The target, an amino acid-binding ACT domain protein from Vulcanisaeta: MSTGANFLRMIEDMQRLFTKLYDLAMTIQGGVFIIHVAIPNEPGTLGRVLTTIEAATGLNLLLAYAYGWPGEAIGYALLVYPAGNSDEMGKKLVEASKSAGAIILGAYKIENKML

The starting binder, a 125-residue nanobody: QVQLQESGGGLVQAGGSLRLSCTTSGFKFGVVAVSWFRQAPGEEREFVGAIAEFSGRTYYADSVKGRFTISRDNAKNTFYLQMNSLKTEDTAVYYCAAQDIFVLTVASESTYDYWGQGTQVTVSS

Modelled complex:
């Protein structure tokens, strides 16, 4: 296993992710909510979690990035949703994620304001 | 490492059908969306349709709705574009593209980091 090649690929993946996140945060009216979750690393689990969140909140998923290591029991995801004009929806999003079986590692709101 | 390979292009009579395939390999966690774009000579590349993996939801350009269908075979990491009722204006090079980071705006080429080399489809009158 080449540690240097793995590190460079990780940096490239993070750059692509941050570019996509920046674009969303700057273009979505009201900004975005980002939730960082841990979920069981089993086939179909992320899809079930996302379906549960949509049912509870009515929000469209704007971006999803799933990552983890093969053979590990836990996988991770960054999930991005429109924030709108209400912080109450952020609370619903966190509660829906927990109800879906996700462990919340972080929850963030990014607002788009003109500089 | 990461590869997308289109196949199944060719010459077909108007009104006919053709199925394109896109085989994906080298993705660490699999693909989360696959799309088809096409480009006729002298024109900009245009969106044809997409499938989002974890929802199974499909999306189509208005010009192909009802005639084209996107599907997949997860066992082979292969995605298909079934093209029916072909018209001469469907003549183009067809490209598959893939996301490994899902972005809802699946019709935008800037959201796809991986592209195939393209396969020619020619529809004769």
């Amino acid at each position: 296993m080449s540690t240097g090649a793995n590190f460079l690929r990780m940096i490239e993946d993070m750059q692509r992710l941050f570019t996509k996140l920046y674009d969303l945060a700057m273009t979505i009216q009201g900004g975005v909510f980002i939730i960082h979750v841990a979920i069981p690393n089993e086939p179909g689990t992320l899809g079930r979690v996302l379906t549960t969140i949509e049912a509870a909140t009515g929000l469209n998923l704007l971006l999803a990035y799933a990552y983890g290591w093969p053979g590990e029991a836990i996988g991770y995801a960054l999930l991005v949703y429109p924030a709108g004009n209400s912080d109450e929806m952020g609370k619903k999003l966190v509660e829906a994620s927990k109800s879906a079986g996700a462990i919340i590692l972080g929850a963030y709101k990014i607002e788009n304001k003109m500089l | 490492q990461v590869q997308l390979q289109e196949s199944g292009g060719g010459l077909v009579q108007a009104g006919g059908s053709l199925r394109l395939s896109c085989t994906t390999s080298g993705f660490k966690f699999g693909v989360v969306a696959v799309s088809w774009f096409r480009q006729a000579p002298g024109e900009e590349r245009e969106f044809v349709g997409a499938i989002a993996e974890f929802s199974g939801r499909t999306y189509y350009a208005d010009s192909v709705k009802g005639r084209f269908t996107i599907s997949r075979d997860n066992a082979k990491n292969t995605f298909y574009l079934q093209m029916n009722s072909l018209k001469t204006e469907d003549t183009a090079v067809y490209y598959c593209a893939a996301q490994d980071i899902f972005v809802l705006t699946v019709a935008s080429e800037s959201t796809y980091d991986y592209w195939g080399q393209g396969t020619q489809v020619t529809v004769s009158s």

The site centres on a target strand running from Leu62 to Tyr67, flanked by helices that carry Arg16 and Lys20 on one side and Leu46 and Leu50 on the other. Residues are numbered sequentially along each chain, with no antibody scheme. All structures and outcomes here are computed, and none has been checked by experiment. Each mutant is made from and compared with the working design, initially the starting nanobody.

The first mutant has tryptophan in place of Ile101, a CDR3 residue nestled among target Arg16, Leu17, Lys20, Leu63 and Tyr65. It shows greatly reduced predicted binding. No reliable pose emerges, but an indole is probably too large for this space between helix and strand.

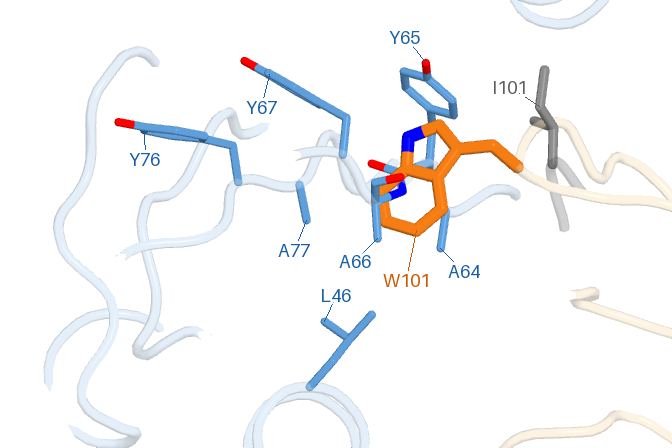
Tryptophan (orange) in place of Ile101 (gray), overlaid on the earlier pose, with target residues including Ala64, Tyr65 and Tyr67 in blue. These views use one predicted model apiece and draw its polar contacts as dashes; a bond that most other predictions lack is treated as absent in the text.

Next come isoleucine in place of Phe29, which rests on target Tyr67 and Gly68, and proline in place of Asp113, which forms salt bridges with target Arg16 and Lys20. According to the model, the pair sharply decreases binding. The binder's placement is uncertain, and the lost ring, the lost charge or proline's rigid backbone could each contribute.

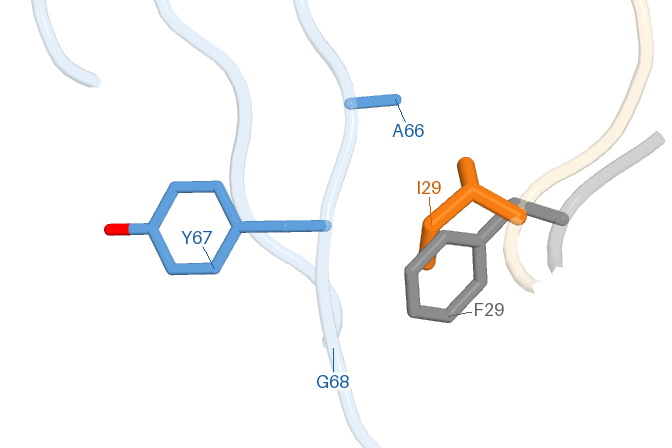
Isoleucine in place of Phe29, overlaid on the earlier pose beside target Ala66, Tyr67 and Gly68.

Phenylalanine in place of Asp113 changes only the partner of those two basic residues. This mutant is expected to bind far less avidly than the working design. Its contacts are unresolved, though a neutral ring cannot form salt bridges, which plausibly explains the loss.

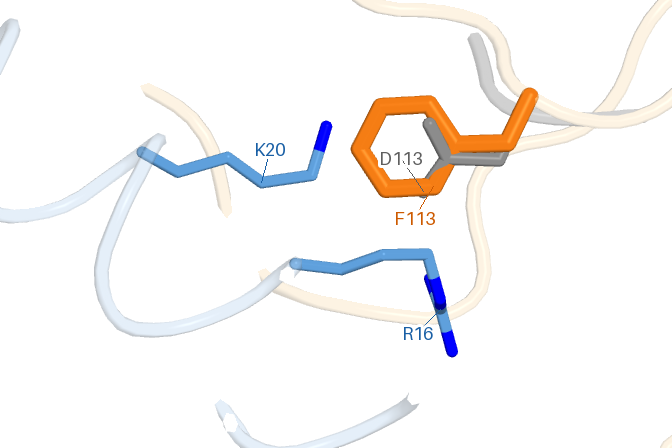
Phenylalanine in place of Asp113, overlaid on the earlier pose near target Arg16 and Lys20.

Phenylalanine in place of Ile101, between helix and strand, is paired with isoleucine in place of Leu104, which touches target Leu62 and shares a backbone hydrogen bond with it. Predicted affinity falls steeply. Without a dependable pose, crowding at 101 is a reasonable guess, but the two effects cannot be separated.

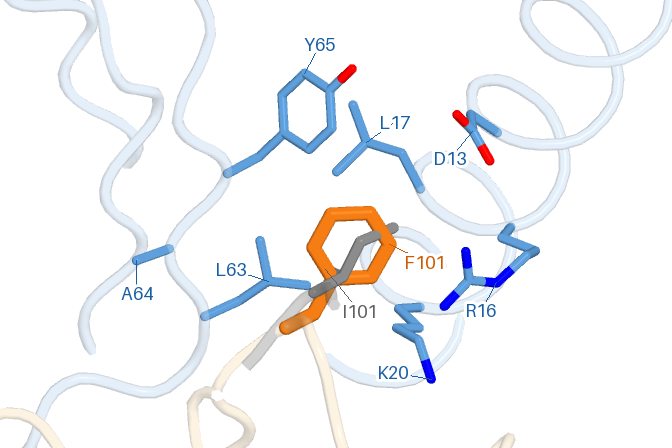
Phenylalanine in place of Ile101, with target Arg16, Leu17, Lys20, Leu63 and Tyr65.

Leucine in place of Phe102 alters a residue that lies against target Leu61, Leu63 and Ala64 and pairs its backbone with that alanine. The computed result is weaker binding. The complex is poorly defined; leucine may cover this hydrophobic patch less fully than the ring does.

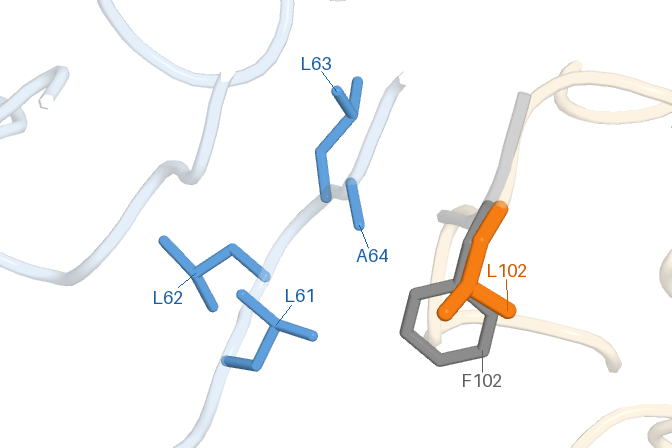
Leucine in place of Phe102, beside target Leu61 through Ala64.

Serine in place of Phe102 presents a small polar group to the same patch. This mutant shows greatly reduced binding in the prediction, with no trustworthy pose. The drop is larger than with leucine, suggesting that hydrophobic bulk matters here.

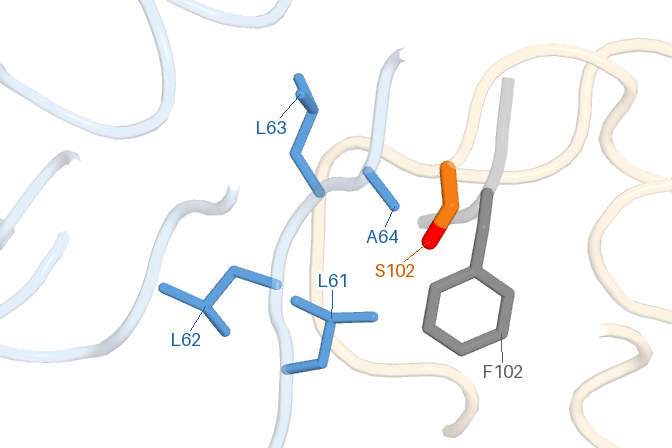
Serine in place of Phe102, beside target Leu61 through Ala64.

Glutamine in place of Asp113 offers target Arg16 and Lys20 a longer, neutral amide. In the model it strongly decreases binding and leaves the pose unsettled. Since polar and aromatic replacements both fare badly, aspartate's charge is probably what counts.

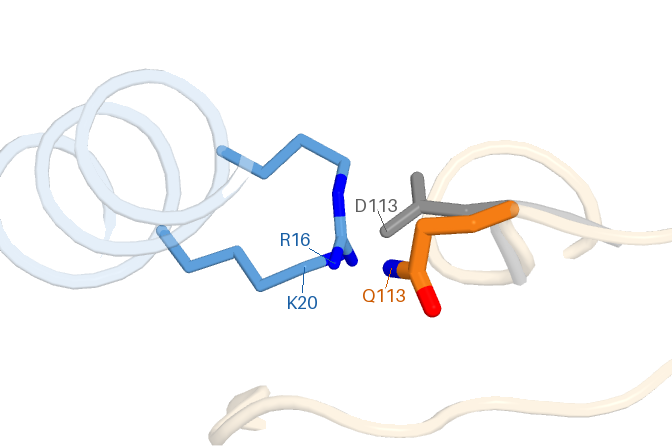
Glutamine in place of Asp113, overlaid on the earlier pose near target Arg16 and Lys20.

Leucine in place of Phe102, on the hydrophobic patch, now comes with glutamine in place of Tyr114, which hydrogen bonds to target Arg16. The mutant is predicted to bind less avidly than the working design. No contacts can be assigned, and because the leucine alone is already unfavorable, the glutamine's effect is unclear.

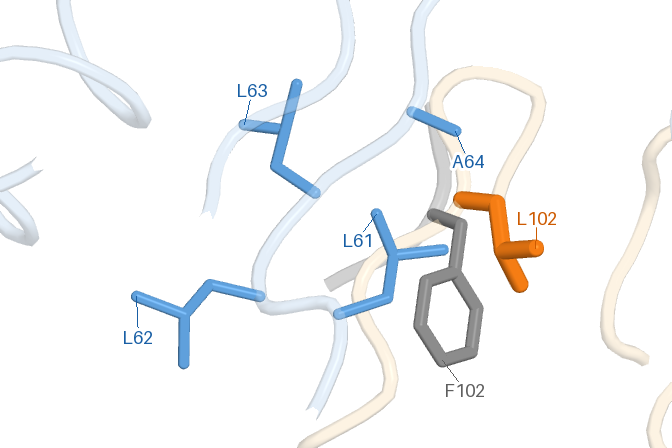
Leucine in place of Phe102 in the double mutant, with target Leu61 through Ala64.

Tyrosine in place of Asp100 removes an acid that bridges to target Arg16 but also lies near target Asp13, while leucine in place of Ile101 reshapes the side chain between helix and strand. Modelled affinity decreases sharply. The pose is unreliable, and the missing salt bridge, the shifted branch or both may be responsible.

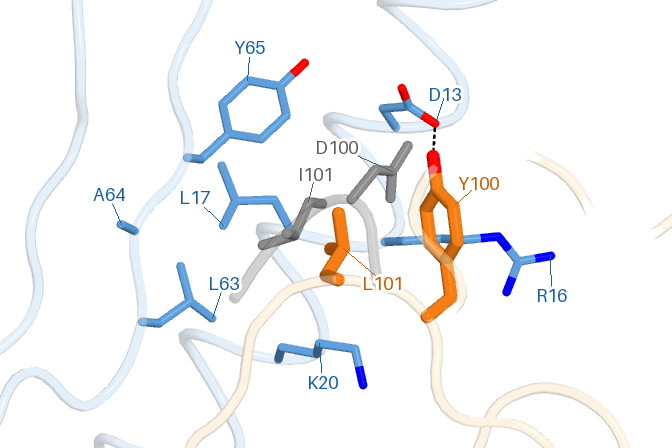
Tyrosine in place of Asp100 and leucine in place of Ile101, with target Asp13, Arg16, Leu17, Lys20 and Tyr65.

In CDR1, glutamate in place of Lys28 reverses a positive charge close to target Arg9. The computation gives weaker binding. An acid would seem to suit an arginine neighbor, and with no settled pose the contacts do not explain the result.

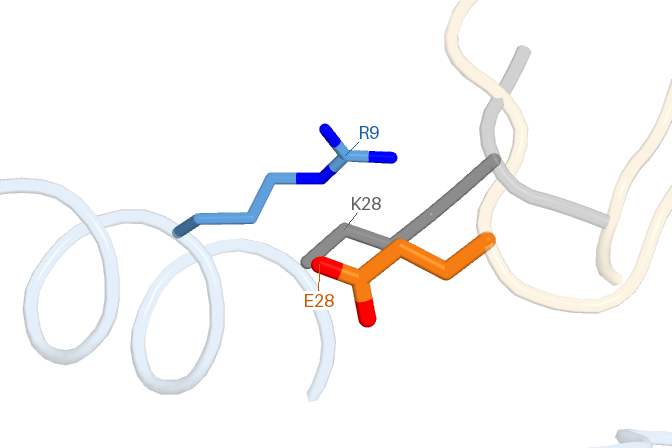
Glutamate in place of Lys28, near target Arg9.

Serine in place of Gly30 adds a side chain at a CDR1 position with no consistent target contact. This mutant shows improved predicted binding and becomes the working design. The serine makes no lasting contact either, and binder Phe102 loses its packing against target Ala64, so the contacts leave the gain unexplained.

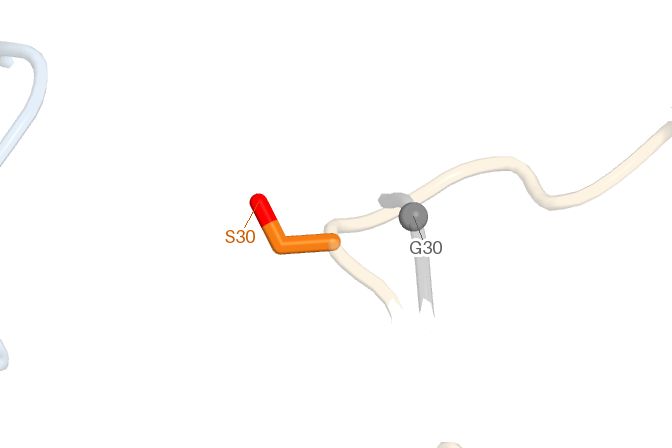
Serine in place of Gly30, with no target residue near enough to draw.

Glutamine in place of Lys28, which lies against the like-charged target Arg9, is combined with serine in place of Leu104, the partner of target Leu62. According to the model, binding increases, and both mutations are carried forward. Gln28 hydrogen bonds to target Arg9 and the backbone of target Gly68. Ser104 keeps the leucine's packing and backbone bond, and binder Phe102 settles back onto target Ala64. Trading repulsion for hydrogen bonds is a plausible reason, although neither mutation is tested alone.

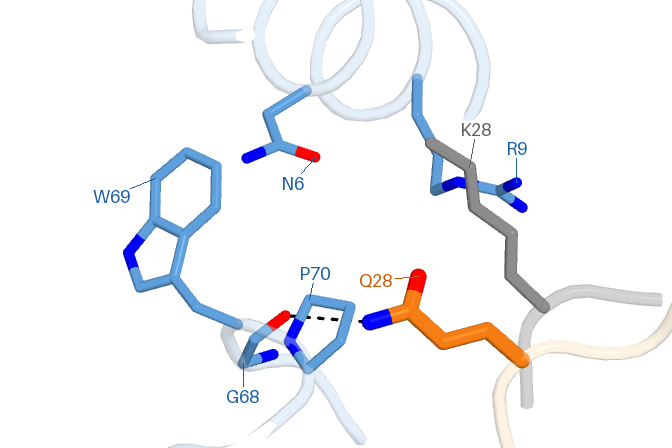
Glutamine in place of Lys28, with target Asn6, Arg9, Gly68, Trp69 and Pro70.

Glutamine in place of Val32 lengthens a CDR1 residue that has no regular contact with the target. The mutant is expected to bind more avidly than the working design and replaces it. Gln32 only grazes target Leu46, while binder Phe54 loses contact with target Gly47. Extra reach may help, but the evidence is thin.

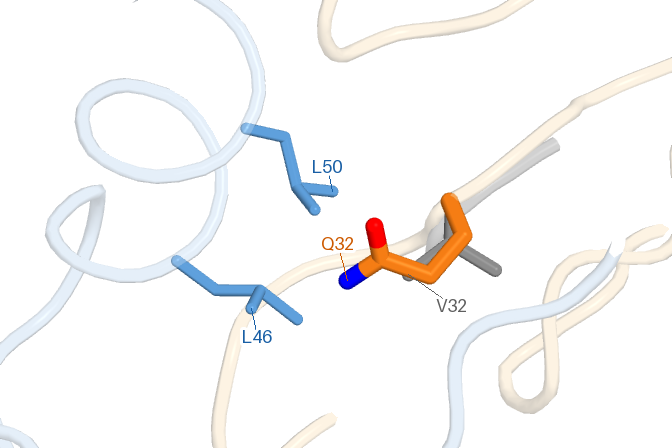
Glutamine in place of Val32, near target Leu46 and Leu50.

Glycine in place of Ser30 restores the starting residue at a position still lacking any stable target contact. Predicted affinity increases, and the glycine is kept. Although it makes no steady contact itself, binder Gln32 now rests on target Leu46, binder Phe54 regains target Gly47, and binder Asp100 is no longer close to target Asp13. Serine and glycine each come out ahead once, so the preference may depend on the surrounding sequence, perhaps through loop shape.

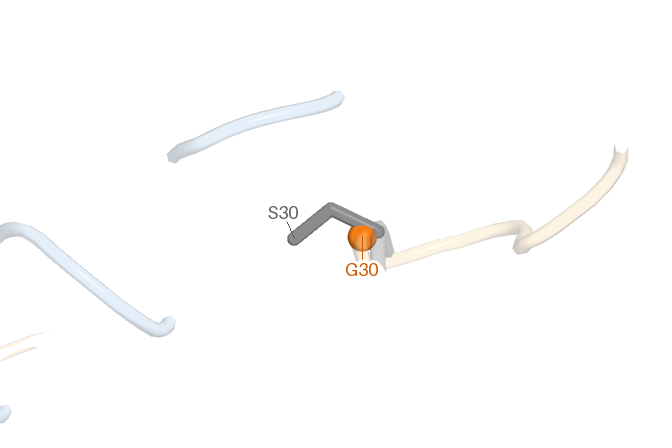
Glycine in place of Ser30, with no target residue within drawing range.

Tryptophan in place of Ile101 is repeated in this background, where the isoleucine still touches target Arg16, Leu17, Lys20, Leu63 and Tyr65. Computed binding is much weaker. Again no credible pose results, consistent with a space too tight for the indole.

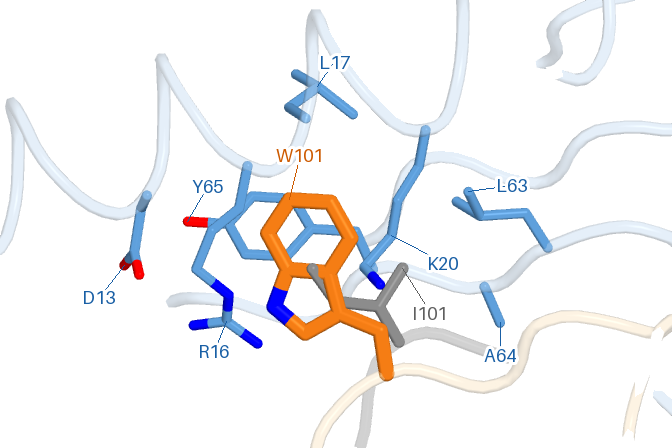
Tryptophan in place of Ile101, among target Arg16, Leu17, Lys20, Leu63 and Tyr65.

In CDR2, leucine in place of Phe54 changes a residue that covers target Gly47, Leu50 and Leu61 and hydrogen bonds through its backbone to target Thr51. The mutant shows reduced predicted binding, so the phenylalanine stays. Leu54 touches only target Leu46 and Leu50. Binder Gln28 and Phe29 lose their contacts with target Asn41, binder Gln32 leaves target Leu46, and binder Asp100 again approaches target Asp13. The ring may therefore help seat the whole nanobody.

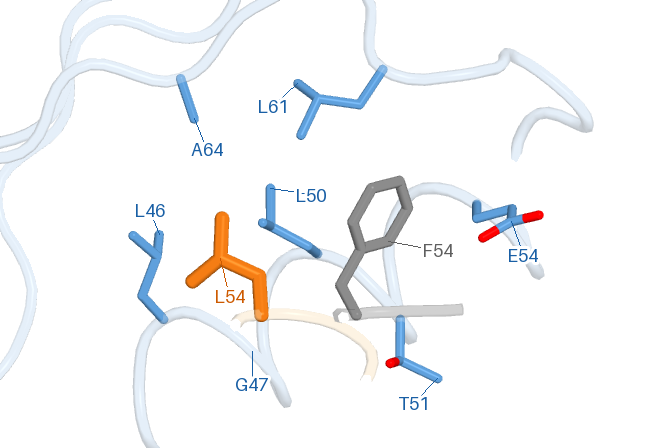
Leucine in place of Phe54, with target Leu46, Gly47, Leu50, Thr51 and Leu61.

The best design of the series has glutamine in place of Lys28, glutamine in place of Val32 and serine in place of Leu104. It ranks far above the start, with a confidently predicted interface.

Its sequence: QVQLQESGGGLVQAGGSLRLSCTTSGFQFGVQAVSWFRQAPGEEREFVGAIAEFSGRTYYADSVKGRFTISRDNAKNTFYLQMNSLKTEDTAVYYCAAQDIFVSTVASESTYDYWGQGTQVTVSS

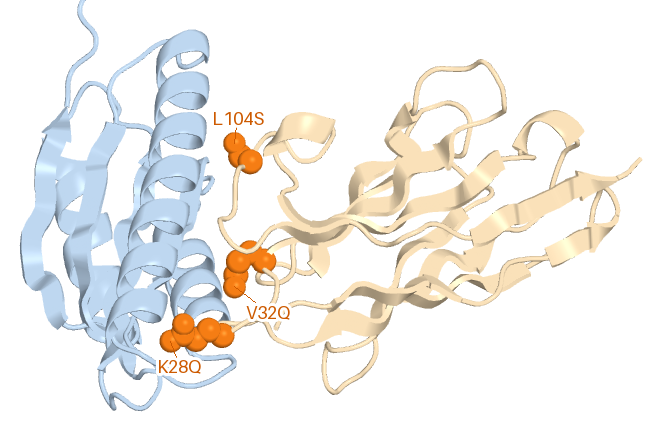
The final complex, with the target pale blue, the binder pale orange and the side chains that differ from the start as orange spheres.

Against this target, the predictions favor a CDR3 that combines hydrophobic fit, backbone pairing and negative charge. Binder Ile101 fits between helix and strand, and Phe102 covers the patch around target Leu61 and Ala64. The backbones of binder positions 102 and 104 pair with the target strand, and serine suffices at 104. Binder Asp113 bridges to target Arg16 and Lys20, with binder Asp100 and Tyr114 also engaging that arginine, though neither of those two is varied alone.

Around this core, the predictions favor phenylalanine at binder position 54, against the helix bearing target Leu50. Binder Arg57 adds an untested salt bridge to target Glu54. In CDR1 the preferred combination is a neutral hydrogen-bonding glutamine at 28, Phe29 against target Tyr67, glycine at 30 and a glutamine at 32 that reaches target Leu46. The predictions argue against bulky aromatics at binder position 101, smaller side chains at 102 or 54, loss of the acid at 113, and glutamate at 28.